Scientist: The target is an acylphosphatase from Bacillota.

Target sequence: MIRRHYYFSGEVQGVGFRFRCEQIASKLHLTGWCKNLYDGRVEVELQGEPLNVNMFVSQISKQPWIEITNVEESDQPVNKSEKKFTVRYY

Starting minibinder sequence: SEEERREEIRNKIAGRLFYYKGYYKKKTGNRFEAIRLATEKVRKEMSQYTEEQLLEGIKKFLYHL

All the structures and binding changes we discuss are predicted, not measured.

Is G15Q in the binder likely to strengthen binding?

Colleague: No, it probably weakens it greatly. In the parent, our best design so far, G15 in helix 1 makes a backbone hydrogen bond to target R20. With glutamine there is no reliable model of the complex, so contacts cannot explain the loss. The parent keeps G15.

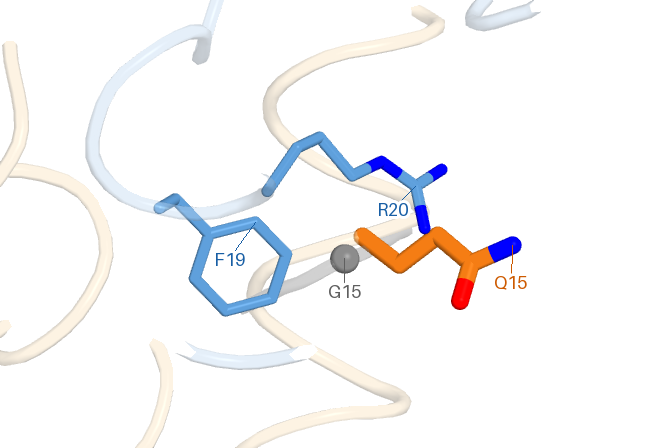
G15Q beside target F19 and R20, with the old side chain gray, the new one orange and target residues blue. Each close-up shows one of several predicted models, with close polar atoms joined by dashes; only those that persist from model to model count as bonds in the text.

Scientist: Estimate whether G22Y improves, impairs or maintains binding.

Colleague: It likely impairs it severely. Binder G22, in helix 1, only grazes target W65, and the tyrosine variant has no convincing placement on the target. A large ring may not fit where glycine sits. G22 stays.

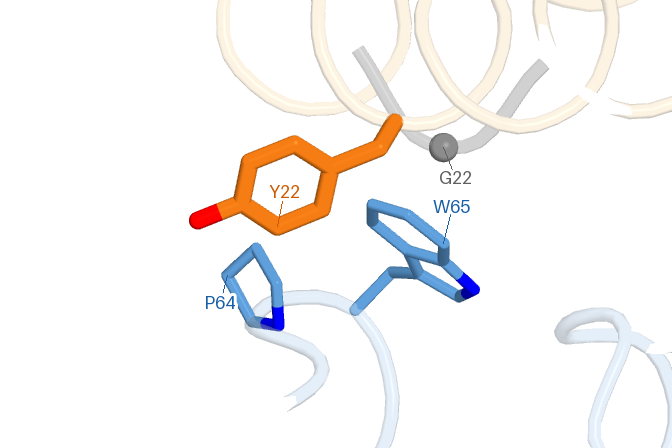
G22Y with target P64 and W65.

Scientist: What does N11Q do to binding?

Colleague: It weakens predicted binding. Binder N11, in helix 1, rests against target F19 and Q23 and hydrogen bonds to Q23. Glutamine keeps the packing but loses the bond, perhaps because its extra carbon moves the amide out of position. The parent is unchanged.

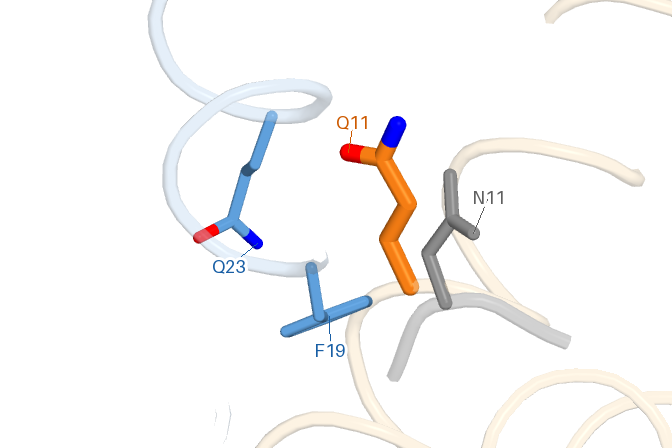
N11Q with target F19 and Q23.

Scientist: Does K27E tend to improve or spoil binding to the target?

Colleague: It seems to do neither in the predictions. Neither lysine nor glutamate at this helix 1 position holds a lasting contact with the target, which may be why reversing the charge is tolerated. Elsewhere, binder H64 loses its packing against target V87. The mutation is not carried forward.

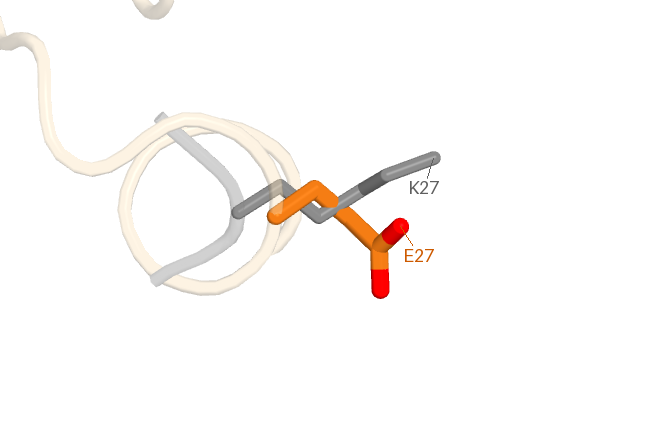
K27E, with no target residue near enough to be drawn.

Scientist: Is G22M/Y23E bad news for binding?

Colleague: Yes, it is predicted to be very bad news. Both helix 1 residues only brush target W65 in the parent, and the variant yields no trustworthy complex. It adds bulk at 22 and swaps a ring for a charge at 23, so this variant alone cannot separate their effects. Neither is kept.

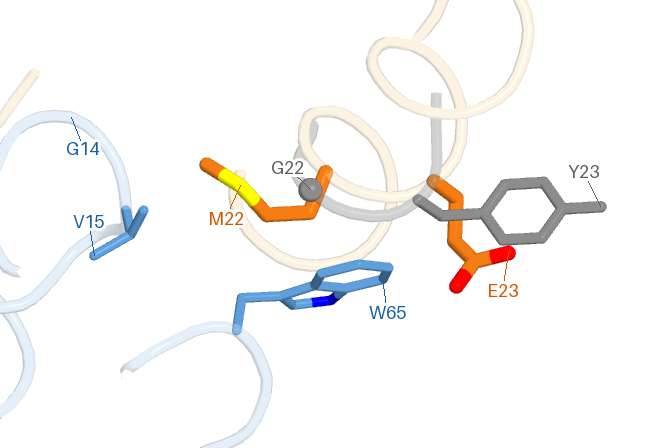
G22M/Y23E with target G14, V15 and W65.

Scientist: Is Y19G likely to strengthen binding?

Colleague: No, it probably weakens it. Binder Y19, in helix 1, lies against target P64 and makes a backbone hydrogen bond to W65. Glycine preserves that bond but has no ring to cover the proline. The lost packing is a plausible cause, and glycine may also loosen the helix. Y19 stays.

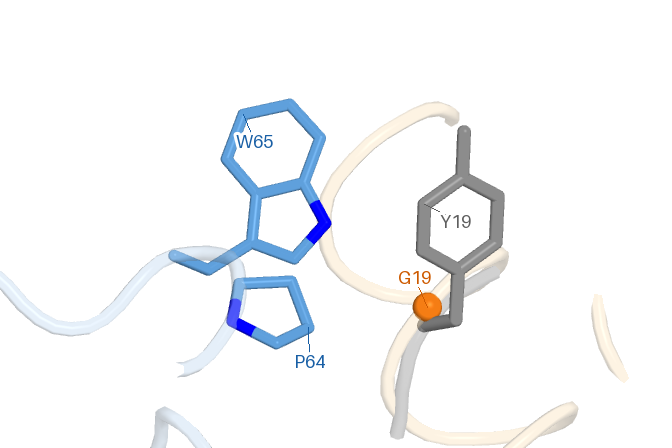
Y19G with target P64 and W65.

Scientist: Would you expect G22M alone to improve, impair or maintain binding?

Colleague: It likely impairs it badly. Glycine's faint contact with target W65 gives way to a complex that cannot be modelled with confidence. Methionine is therefore enough to cause a large predicted loss without Y23E, again suggesting limited room. It is set aside.

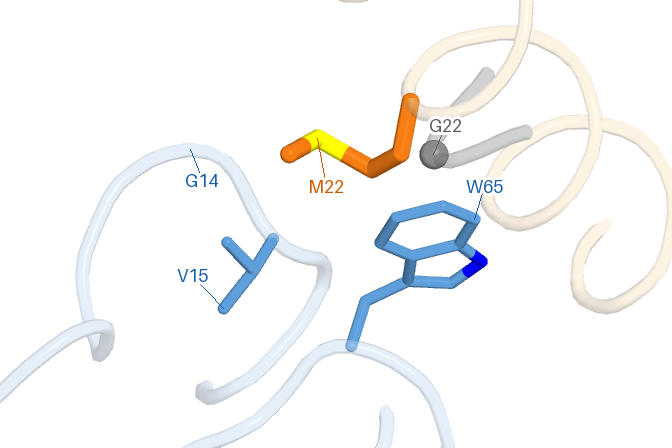
G22M with target G14, V15 and W65.

Scientist: What does G22V do to binding?

Colleague: It weakens modelled binding, though less than tyrosine or methionine does. Where glycine hardly reaches the target, valine packs against V15 and W65, and binder Y19 also gains packing with W65. However, binder N11 loses its hydrogen bond to target Q23, and binder F18 loses contact with V15. Even a modest side chain may push the helix out of its seat, so the parent keeps glycine.

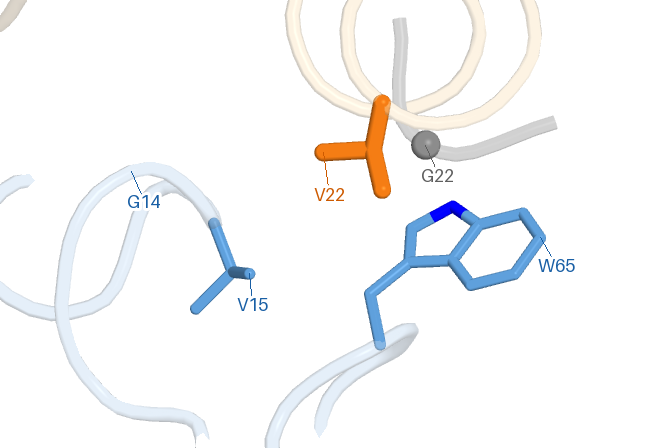
G22V with target G14, V15 and W65.

Scientist: Does the A14L substitution tend to help or spoil binding?

Colleague: It is expected to spoil it. Both alanine and leucine at this helix 1 position touch target F19. With leucine, though, the hydrogen bonds from binder N11 to target Q23 and from binder G15 to target R20 disappear, as does the packing of binder K60 against F19. The extra bulk may prop the surfaces apart. A14 stays.

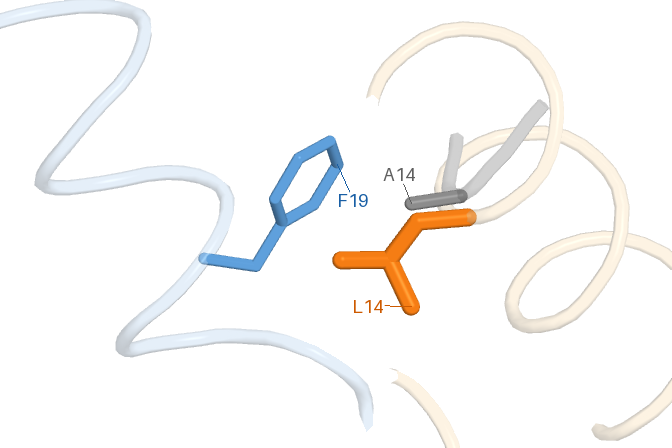
A14L with target F19.

Scientist: Would N11D/K26D be bad news for the binder?

Colleague: Yes, predicted binding falls. In helix 1, D11 still touches target F19 but loses asparagine's packing and hydrogen bond with Q23. D26 lies against target W65, as the lysine does. The lost Q23 contacts could matter, but so could the added negative charge, and neither mutation is isolated. Both are dropped.

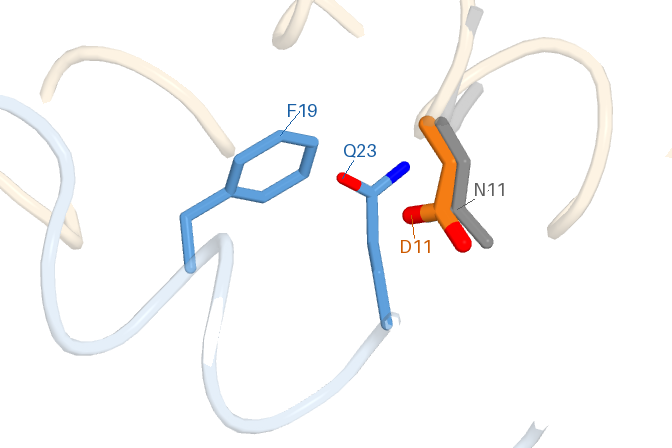
N11D with target F19 and Q23.

Scientist: Is H64W likely to strengthen binding?

Colleague: No, it probably weakens it. Binder H64, in helix 3, packs against target F19 and V87, hydrogen bonds to E22 and makes a backbone hydrogen bond to R18. Tryptophan keeps all but the E22 bond and adds packing against R18 and E22. Nearby, binder Y63 gains a hydrogen bond to target Y89, while binder L65 loses its backbone bond to R18. The larger ring may disturb the end of the chain more than the added contacts repay. The parent stands.

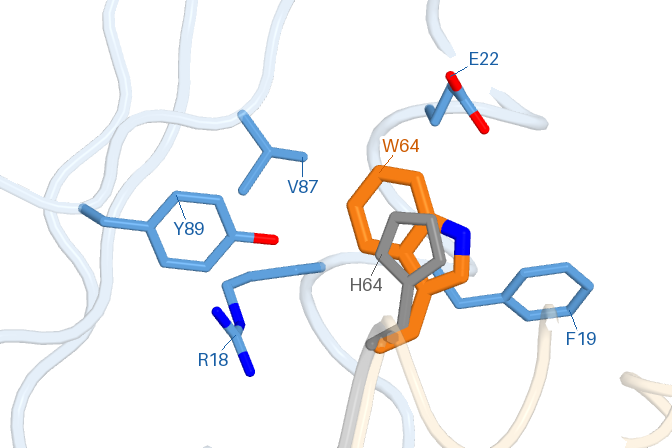
H64W with target R18, F19, E22, V87 and Y89.

Scientist: Estimate whether N11Y/Y19Q improves, impairs or maintains binding.

Colleague: It likely impairs it greatly. In the parent's helix 1, N11 meets target F19 and Q23, while Y19 covers P64. The variant puts a bulky ring at the first site and removes one from the second. No dependable bound structure emerges to show which matters more, and neither mutation is retained.

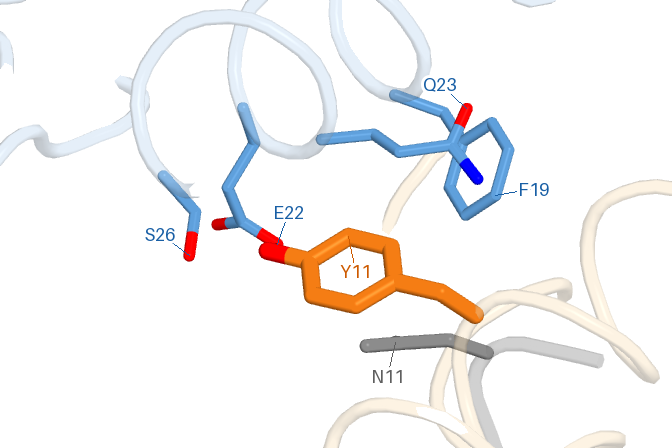
N11Y with target F19, E22, Q23 and S26.

Scientist: What does Y63L do to binding?

Colleague: It strengthens predicted binding. Binder Y63, in helix 3, packs against target Y89 and makes a backbone hydrogen bond to it. Leucine keeps only the packing, so the contacts do not explain the gain, although a smaller nonpolar side chain may settle more easily there. This variant becomes the parent.

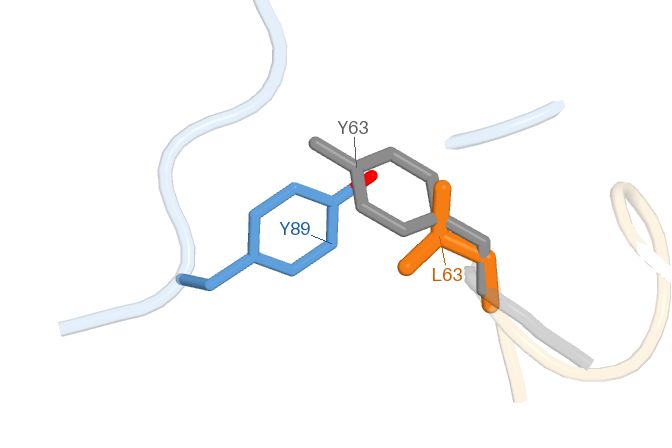
Y63L with target Y89.

Scientist: On that parent, does F18S/K21H tend to improve or spoil binding?

Colleague: It is predicted to spoil it severely. In helix 1, F18 lies across target V15, G16 and F19, and K21 hydrogen bonds to the backbone of target G14. The variant cannot be placed reliably. Replacing a broad nonpolar ring with a small polar group could be costly, but the two mutations come together. Neither joins the parent.

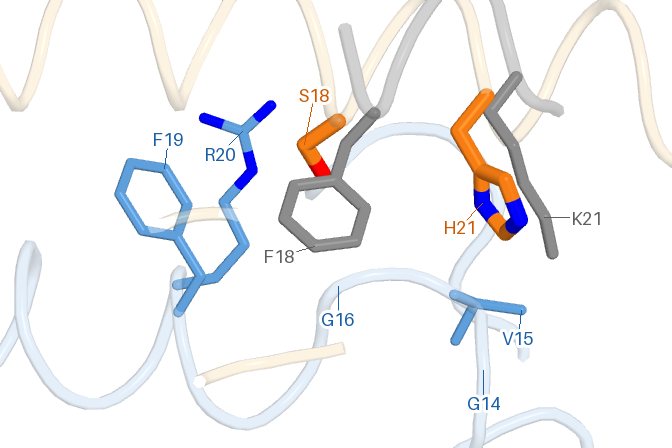
F18S/K21H with target G14, V15, G16, F19 and R20.

Scientist: Is L63I bad news for binding?

Colleague: No, it is probably neither good nor bad. Isoleucine rests against target Y89 as leucine does, suggesting that this helix 3 site tolerates either branching pattern. The parent keeps L63.

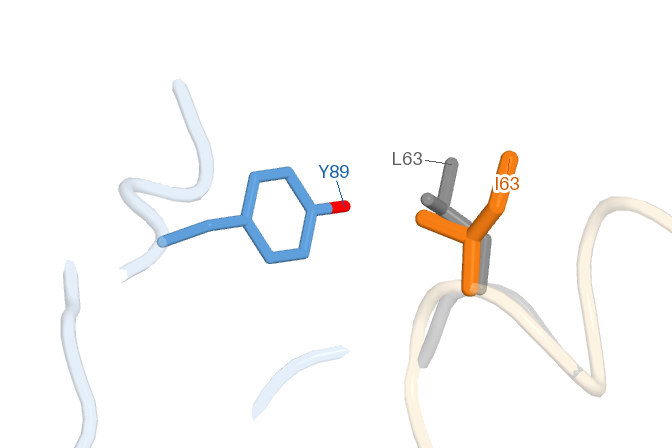
L63I with target Y89.

Scientist: Is H64L likely to strengthen binding?

Colleague: Yes, likely. In the current parent, H64 packs against target R18 and F19 and hydrogen bonds to E22. Leucine gives up the E22 bond, makes a backbone hydrogen bond to R18 and nestles against F19, V87 and Y89. That largely nonpolar patch seems to suit a medium-sized hydrophobic side chain better than polar histidine or bulky tryptophan. H64L joins Y63L in the parent.

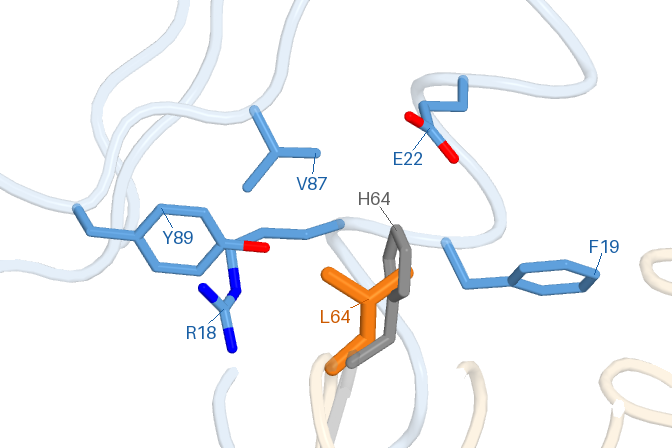
H64L with target R18, F19, E22, V87 and Y89.

Scientist: Would you expect G15D/K21H to improve, impair or maintain binding?

Colleague: It likely improves it. In helix 1, D15 replaces glycine's backbone hydrogen bond with a salt bridge to target R20, and also packs against F19. H21 only grazes target G14, losing lysine's hydrogen bond. Binder Y23 takes over from K26 in packing against target W65, and binder F18 loses contact with V15. Pairing a short acidic side chain with arginine is a plausible source of the gain, and would fit the poor result with longer, neutral glutamine. Still, neither mutation is tried alone, so the credit remains uncertain. Both are carried forward.

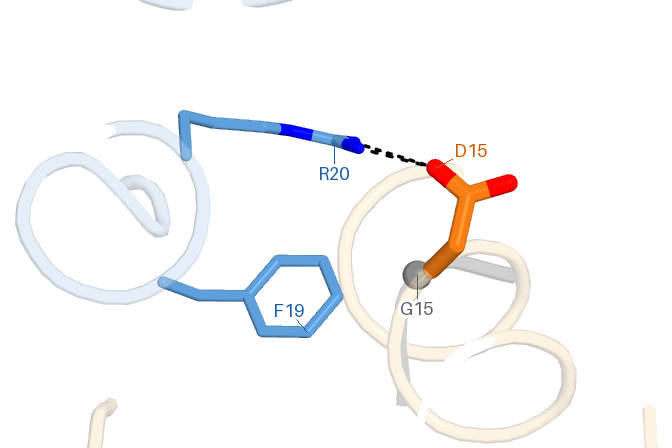
G15D with target F19 and R20.

Scientist: Which design comes out best overall?

Colleague: The one carrying G15D/K21H/Y63L/H64L. It is predicted to bind far better than the starting design, and its interface is modelled with confidence.

Final sequence: SEEERREEIRNKIADRLFYYHGYYKKKTGNRFEAIRLATEKVRKEMSQYTEEQLLEGIKKFLLLL

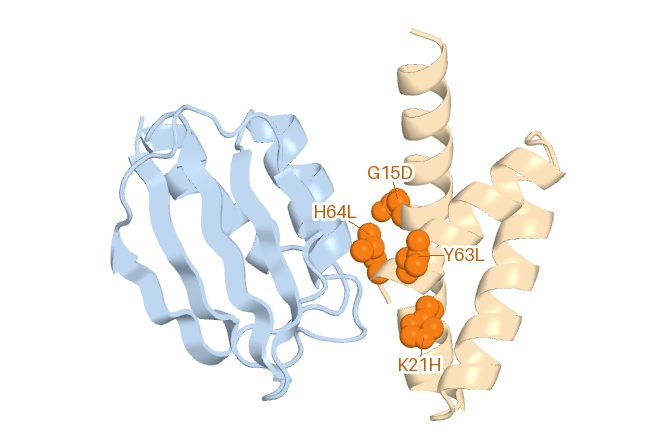
The final complex, with the target pale blue, the binder pale orange and side chains that differ from the start as orange spheres.

Scientist: What does this target want from a binder?

Colleague: The predictions favor surrounding target F19 from two helices, using binder N11, A14, D15 and F18 in helix 1 and K60 and L64 in helix 3. Complementary charges flank that packing, with binder D15 pairing with target R20 and binder K60 with E22. Aromatic side chains cover the target's loops: binder F18 on G16, Y19 on P64 and Y23 on W65. Backbone hydrogen bonds link binder Y19 to target W65, and binder L64 and L65 to target R18.

Near the binder's end, the predictions favor medium-sized nonpolar residues, with leucine at 64 and leucine or isoleucine at 63, although 63 holds no steady contact in the final model. Asparagine fares best among the residues tried at 11, even though its hydrogen bond to Q23 is also absent from that model.

They disfavor enlarging binder A14 or G22, placing glutamine at 15 or tryptophan at 64, and stripping the ring from Y19. Larger side chains can add contacts here and still lower predicted binding, so each new contact needs weighing against what its neighbors lose.